# Fitting a minibinder to the helical face of a HEAT repeat protein

A surface that mixes oily and charged side chains sets a binder two tasks: cover the nonpolar groups, and avoid burying the polar ones without a partner. This site has leucines, a phenylalanine and small residues among acids, amides and lysines, mostly on helices. It belongs to a HEAT repeat domain-containing protein from the Cyanobacteriota/Melainabacteria group.

Target sequence: MSDYQSSFQSITDLIQGTAQSLKSKFDSFTFKLLVNGLKHEDYEAVVTSIEQLAKEKNPMAIPPLFFVYKAHPIVKAREKAWKAIEIIGDKAEVEKLTEGKETEDAVKALIQHYGNFKRN

Starting 91-residue minibinder: MEEKEIKEITKKFAIELLKEVDPDFTDELDLKLVEKSKNFRVYLAKYKGIPIAFVLKYRLKNGKIEPVFPLGFPPDDEEKLKSILKILKEN

A model of the two together, with the target as the first chain:
């Protein structure tokens, strides 16, 4: 298992542990299936998942897509992940939340903002 | 009998993928071929009432099937499946 895949799995575990607010088991399973596809180093595989997540427009995909943007070994896959973030959410908001942070800390901030931890 | 071998390889990856995303995986998978080309196959299965497509992209090396990647996704509508096939054919 590559360093990318190991690091991605740590992020996936964090996201899945906080996804308890998903409205149905089907939505949760579908989301996990697509996010799991982001672990692929192969360009065609990861881009397939990226583009499907963009079409789903689920803001909970922003944290794992940001990790792909920062850490995927293939430049074009990183570019595709950023474009997916622009489709799903507000790129200025993502830039603000992640500015000056290391990748792991940036992903945690995004999880708090876009995940199920949002509170009054 | 390459088709049987491709299906067996795809089934093995599908089981591994489902175990990774669902720790309670216990179901048997019945894969049905729904799309093919010279370098990929798409199989459909139902898992806990959910239709999931499993894609195996592969190449032949010295007469042996060499997987390039497996992918699973929930093609619960035709537009989603078309989008994925377009990506596979363009790359």
């Amino acid at each position: 298992m590559s360093d990318y895949q190991s690091s991605f799995q740590s992020i996936t575990d964090l996201i899945q542990g906080t996804a308890q607010s998903l409205k149905s088991k089907f939505d949760s399973f579908t989301f996990k299936l697509l996010v799991n596809g982001l672990k692929h180093e192969d360009y065609e595989a990861v881009v397939t998942s990226i583009e499907q997540l963009a079409k789903e427009k689920n803001p909970m995909a922003i944290p794992p897509l940001f990790f792909v943007y920062k850490a995927h070994p293939i430049v074009k896959a990183r570019e595709k992940a950023w474009k997916a973030i622009e489709i799903i959410g507000d790129k200025a908001e993502v830039e603000k939340l992640t500015e000056g942070k290391e990748t792991e800390d940036a992903v945690k901030a995004l999880i708090q903002h876009y995940g199920n931890f949002k509170r009054n | 009998m390459e088709e049987k071998e491709i299906k067996e390889i795809t089934k093995k990856f599908a089981i591994e993928l489902l175990k990774e995303v669902d720790p309670d995986f216990t179901d048997e998978l019945d894969l049905k071929l729904v799309e093919k080309s010279k370098n990929f196959r798409v199989y459909l299965a139902k898992y806990k009432g959910i239709p999931i497509a499993f894609v195996l992209k592969y190449r032949l090396k010295n007469g042996k099937i060499e997987p390039v990647f497996p992918l699973g996704f929930p093609p619960d509508d035709e537009e989603k499946l078309k989008s994925i096939l377009k990506i596979l054919k363009e790359n």

All structures and binding effects here are model predictions, and experiments might show something different. The starting design has no reliably predicted placement on the target. Every change is made to the binder, and each round is compared with the current lead, the best design up to that point.

## The binder's helices

If the binder receives p.Lys80His and p.Ile84Val in round 1, it is predicted to bind more strongly. A defined complex emerges, with these helix 2 residues resting on the target: His80 on its Gln52 and Val84 on its Thr48. Shorter side chains may let the helix settle closer, though neither change can be credited alone. Both are carried forward in the current lead.

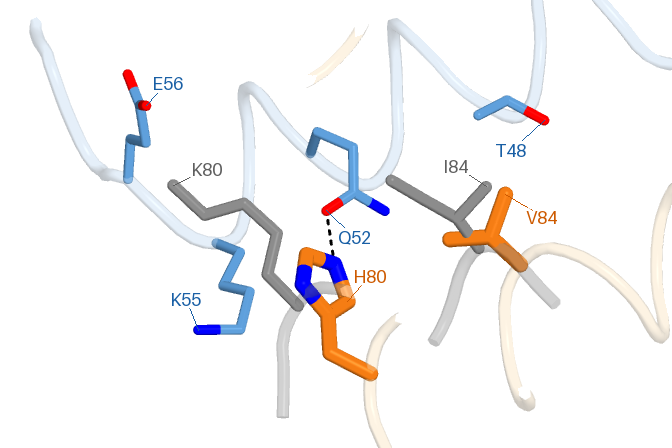
The changes p.Lys80His and p.Ile84Val near target Thr48 and Gln52, with old side chains gray, new ones orange and target residues blue. These views use one predicted model apiece and draw its polar contacts as dashes; the text counts only contacts that most of the models share.

What happens to predicted binding with p.Leu17Lys, in round 2, is that it falls sharply. Binder Leu17, in helix 1, lies against target Leu33 and Asn36, whereas the lysine variant has no dependable placement. Bringing a charge up to a leucine probably costs hydration without offering anything in return.

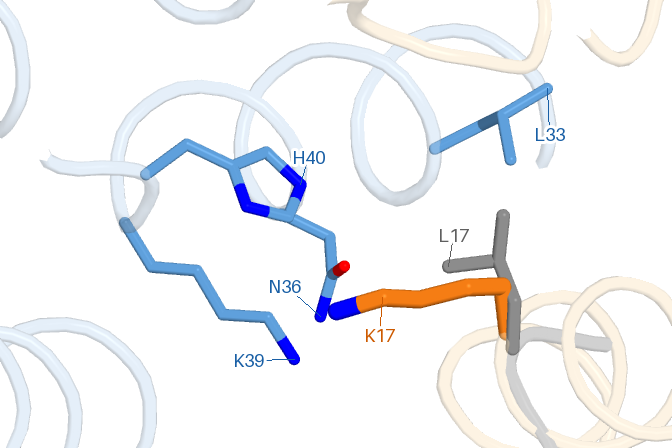
The change p.Leu17Lys, overlaid on the earlier pose, near target Leu33 and Asn36.

The model's guess in round 3 is that p.Leu17His with p.Phe73Tyr greatly weakens binding. Before the changes, binder Leu17 covers target Leu33, and Phe73 in strand 4 grazes target Leu33 and Leu34. Afterwards the complex is uncertain. Both changes add polar groups near leucines, and either could be responsible.

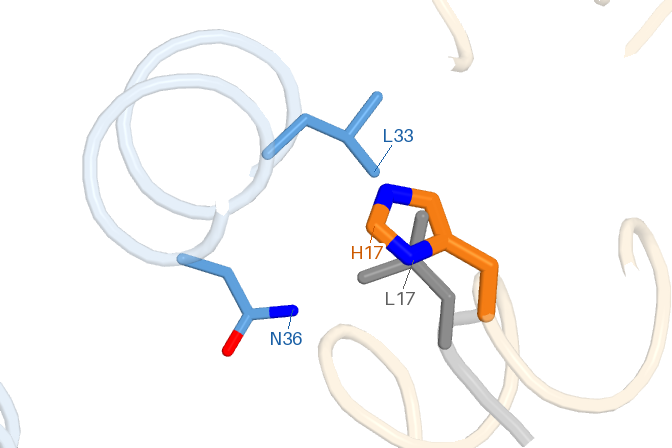
The change p.Leu17His near target Leu33 and Asn36.

According to the prediction, round 4's p.Leu17Thr and p.His80Arg make the binder about as good as before at holding the target. Thr17 only brushes target Leu33 and Asn36. Arg80 keeps the contact with target Gln52, adds a hydrogen bond to it and forms a salt bridge with target Glu56, while binder Ile87 reaches target Thr48. These gains may offset the looser fit at 17, or a small, uncharged residue may simply be tolerated there. Neither change is kept.

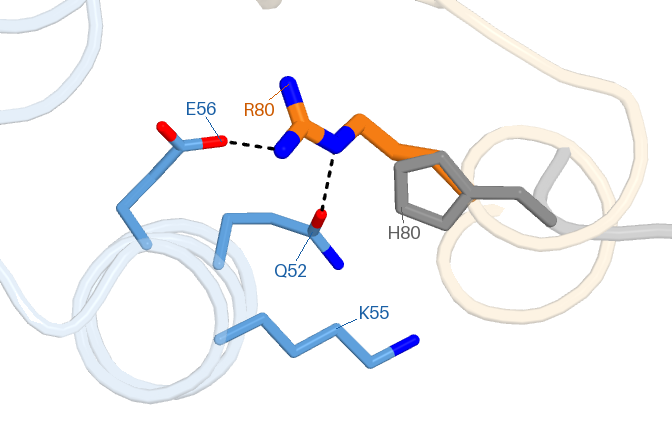
The change p.His80Arg near target Gln52, Lys55 and Glu56.

In the presence of p.Glu20Ala and p.His80Ser, in round 5, modelled binding appears greatly diminished. Binder Glu20, in helix 1, offers a hydrogen bond to target Asn36 and a salt bridge to target Lys39. Alanine can make neither, and serine has less reach than His80 toward target Gln52. The variant cannot be placed reliably, and the two effects cannot be separated.

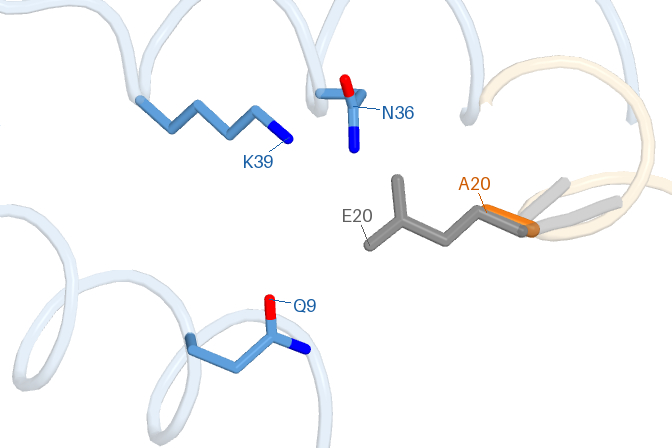
The change p.Glu20Ala, overlaid on the earlier pose, near target Asn36 and Lys39.

## Strand 4 and the loop that follows

If round 6 introduces p.Val68Ile, the binder is expected to bind less strongly. Its Val68, in strand 4, makes only a glancing contact with target Asp42, yet one extra carbon leaves the complex uncertain. So light a contact does not explain the loss.

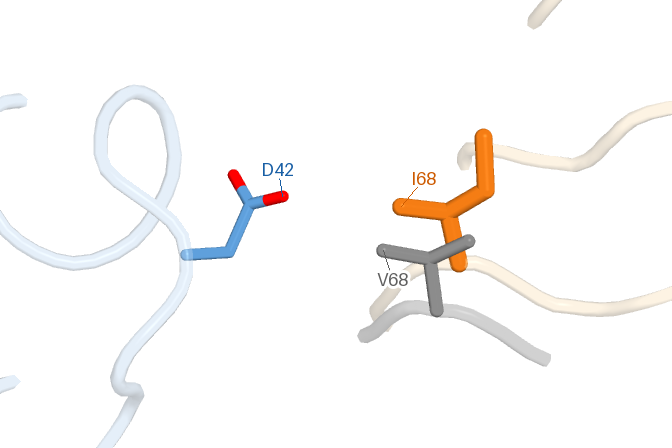
The change p.Val68Ile near target Asp42.

With p.Pro74Gln in round 7, predicted binding goes down. The binder's loop residue Pro74 nestles against target Thr30, Leu33 and Leu34, while the glutamine variant finds no settled position. Proline supplies a compact nonpolar ring and a restrained backbone, both of which probably suit this patch better than a flexible amide.

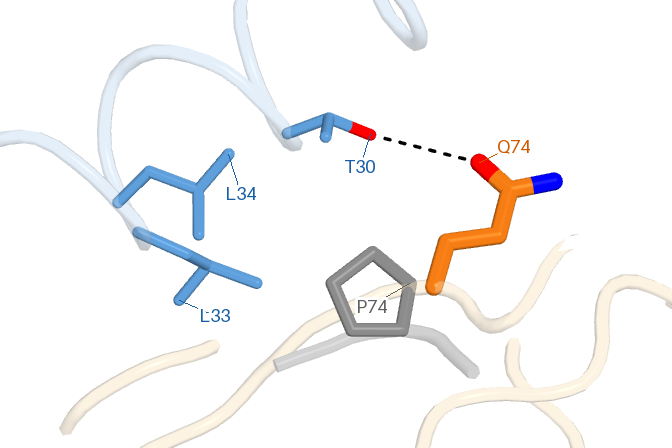
The change p.Pro74Gln near target Thr30, Leu33 and Leu34.

For round 8, the forecast is that p.Glu66Lys with p.Asp76Thr weakens binding severely. Binder Glu66, in strand 4, has no lasting target contact, but Asp76 in the loop forms a salt bridge with target Lys55. The variant has no clear docking position. Losing that charge pair is a plausible cause, although the charge reversal at 66 could also contribute.

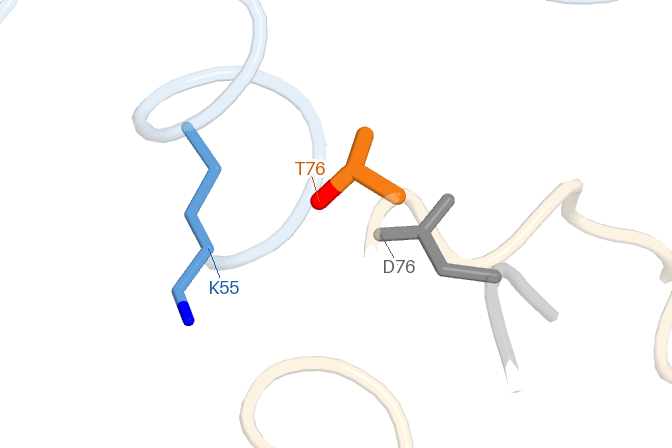
The change p.Asp76Thr near target Lys55.

According to the prediction, p.Phe69Asn in round 9 leaves the binder hardly better or worse at holding the target. Binder Phe69, in strand 4, leans on target Asp42 and Ala45. Asparagine gives up Ala45 but stays against Asp42 and hydrogen bonds to it. Binder Lys57 also moves its salt bridge from target Glu44 to Asp42, and binder Asn91 gains a hydrogen bond to Glu44. Polar contacts seem to compensate for the missing ring. The current lead keeps Phe69.

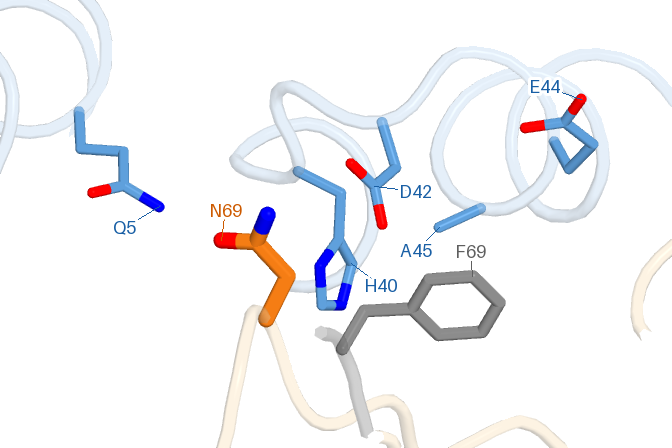
The change p.Phe69Asn near target Asp42, Glu44 and Ala45.

When round 10 combines p.Val68Tyr with p.Pro74Gln, computed binding appears much diminished. The binder's proline contact with target Thr30, Leu33 and Leu34 is removed again, a large ring replaces the valine beside target Asp42, and no trustworthy complex results. The drop exceeds that for p.Pro74Gln alone, suggesting that extra bulk at 68 adds to the damage.

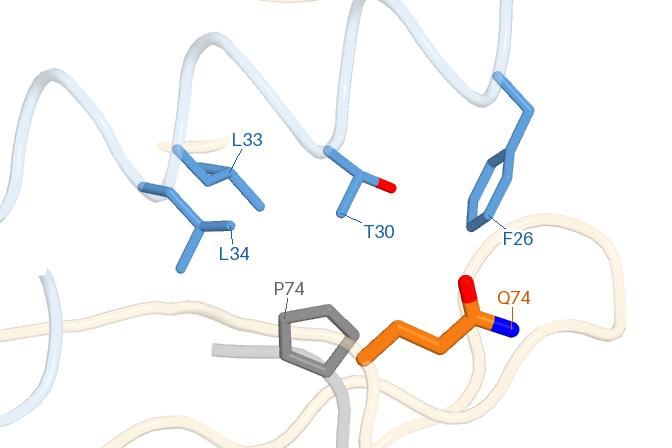
The change p.Pro74Gln near target Thr30, Leu33 and Leu34.

## Around the target's lysines, leucines and acidic edge

If the binder carries p.Glu20Trp, as in round 11, it is predicted to bind far less strongly. Its Glu20 pairs with target Asn36 and Lys39, and with tryptophan the arrangement becomes uncertain. The bulky, neutral indole cannot reproduce the salt bridge and may crowd this polar spot.

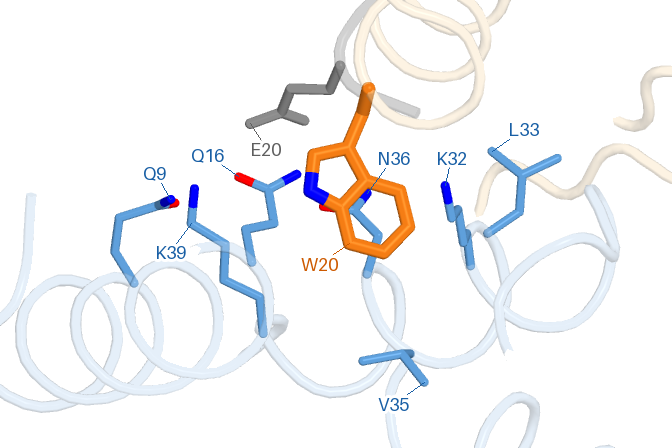
The change p.Glu20Trp near target Lys32, Asn36 and Lys39.

What the model expects from p.Asp76Leu in round 12 is a steep fall in binding. Leucine resembles aspartate in shape but cannot maintain the binder's salt bridge to target Lys55, and the variant lacks a convincing placement. This single change supports the inference from round 8 that the carboxylate matters.

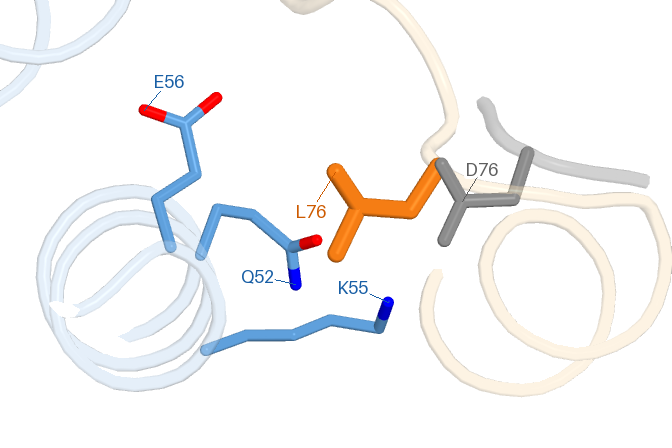
The change p.Asp76Leu, overlaid on the earlier pose, near target Gln52, Lys55 and Glu56.

The computed verdict in round 13 is that p.Gly72Glu greatly weakens binding. Binder Gly72, in strand 4, just skims target Leu33, and with glutamate the fit is unresolved. A light contact need not mean spare room: the new side chain may force both bulk and charge against the target's leucines.

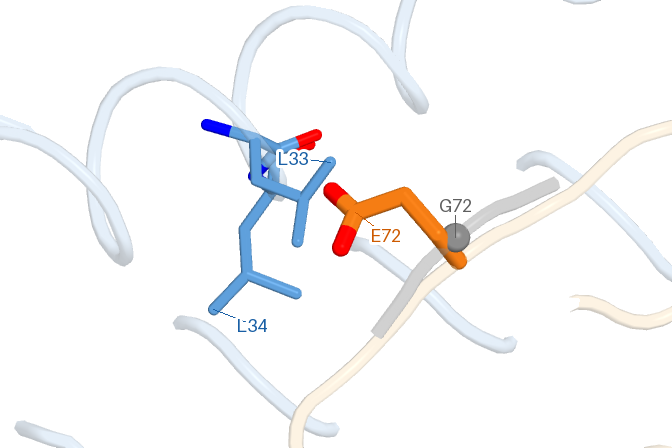
The change p.Gly72Glu, overlaid on the earlier pose, near target Leu33 and Leu34.

According to the prediction, p.Phe69Ile in round 14 makes the binder much worse at holding the target. The binder ring that lies on target Asp42 and Ala45 is gone, and no reliable complex forms. Since asparagine is tolerated here, greasiness is evidently not the requirement. Phenylalanine and asparagine both end in flat groups, whereas isoleucine branches next to the backbone and may fit poorly.

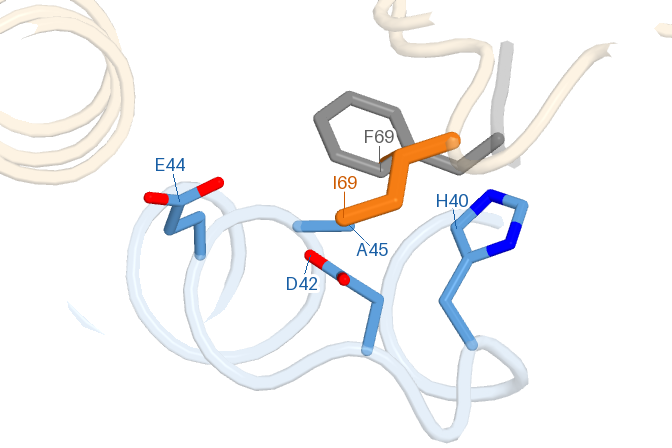
The change p.Phe69Ile, overlaid on the earlier pose, near target Asp42, Glu44 and Ala45.

## The backbone in and around the interface

In the presence of p.Asp27Gly, in round 15, predicted binding appears greatly enhanced. Neither residue at this binder loop position touches the target steadily. Elsewhere, binder Lys48 comes to rest on target Phe29 as binder Val21 leaves it, and binder Ile50 loses target Phe26. These shifts do not explain so large a gain, though glycine may relax the loop. The change joins the current lead.

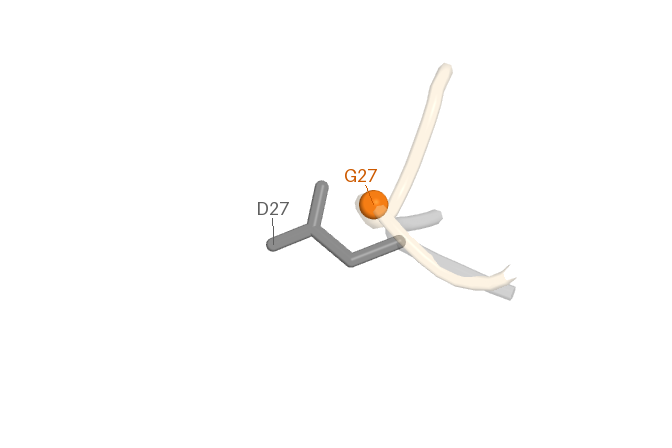
The change p.Asp27Gly, with no target residue near enough to draw.

If p.Pro70Gly is added in round 16, the binder is expected to bind more strongly. Both residues at this strand 4 position make a backbone hydrogen bond to target His40. Binder Leu88 gains contact with target Glu44, while binder Glu20 loses its salt bridge to target Lys39 and binder Ile50 leaves target Thr30. Removing the ring may let the strand reseat, and the Glu20 bridge looks dispensable in this arrangement. This change is kept too.

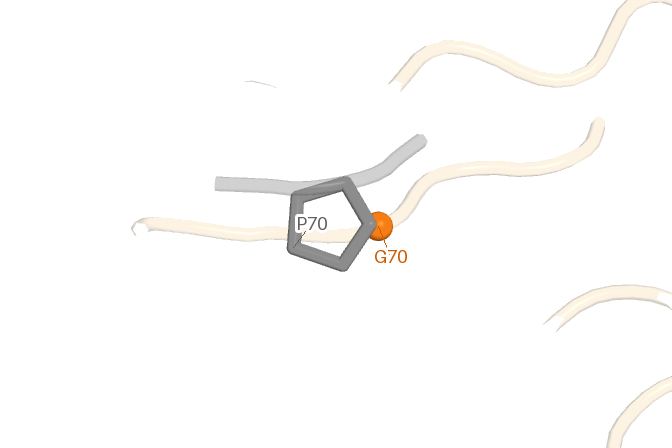
The change p.Pro70Gly, with no target residue near enough to draw.

## The target helix from Glu44 to Lys55

What happens with p.Phe73Arg and p.Asp76Glu in round 17 is that modelled binding drops steeply. In the current lead, binder Phe73 sits on target Thr48, and binder Asp76 both hydrogen bonds to target Gln52 and pairs with target Lys55. The variant's position is uncertain. Arginine may bury a charge, or the longer glutamate may overshoot its partners, and this round cannot tell which.

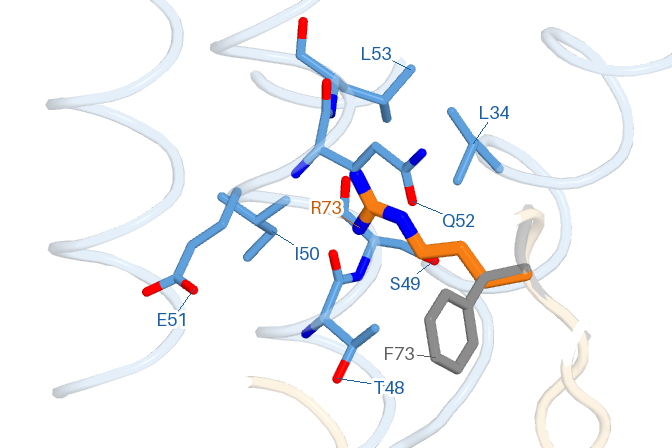
The change p.Phe73Arg, overlaid on the earlier pose, near target Leu34, Thr48 and Gln52.

The model's estimate for round 18 is that p.Lys57Tyr severely weakens binding. Binder Lys57, in strand 3, forms a salt bridge with target Glu44, and the tyrosine variant has no secure placement. A stiff, neutral ring is probably a poor substitute for a flexible positive charge at this acidic edge.

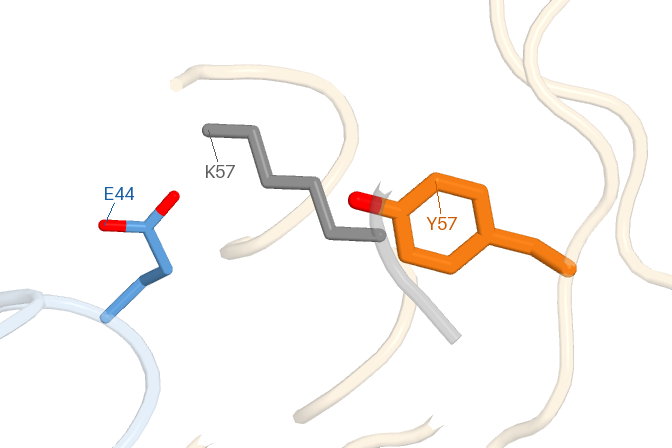
The change p.Lys57Tyr, overlaid on the earlier pose, near target Glu44.

## What the target asks of a binder

The best design overall comes from round 16 and carries p.Asp27Gly, p.Pro70Gly, p.Lys80His and p.Ile84Val. It is predicted to bind far better than the start, with a confidently modelled interface.

Its sequence: MEEKEIKEITKKFAIELLKEVDPDFTGELDLKLVEKSKNFRVYLAKYKGIPIAFVLKYRLKNGKIEPVFGLGFPPDDEEHLKSVLKILKEN

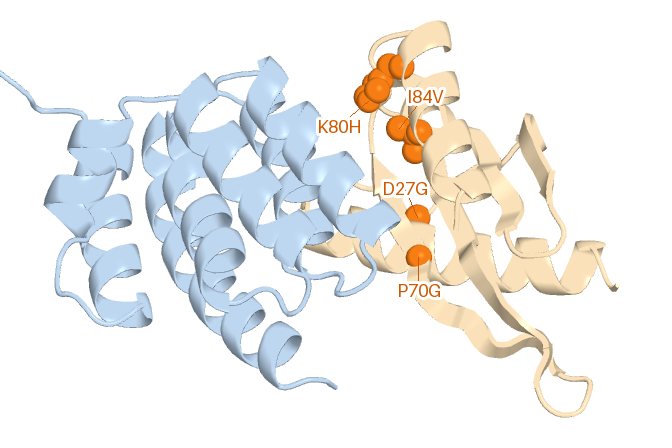
The whole final complex, with the target pale blue, the binder pale orange and side chains that differ from the start as orange spheres.

The predictions favor largely nonpolar cover for target Phe29, Leu33 and Leu34, supplied by binder Leu17, Val21, Ile50, Ile52 and Pro74, with Tyr47 also on Phe29. Around target Ala45 and Thr48, they favor the nonpolar surface of binder Leu71, Phe73 and Val84. Binder position 69 accepts phenylalanine or asparagine, and histidine, or possibly arginine, at 80 suits target Gln52.

At the margins, they favor matched charges: binder Lys57 for target Glu44, and binder Asp76 for target Lys55 and Gln52. Glycine is preferred at binder positions 27, 70 and 72, with the backbone at 70 bonding to target His40.

The predictions argue against charge at binder positions 17 and 72, extra bulk at 68, isoleucine at 69, tryptophan at 20, glutamine in place of Pro74, and neutral replacements for Lys57 or Asp76.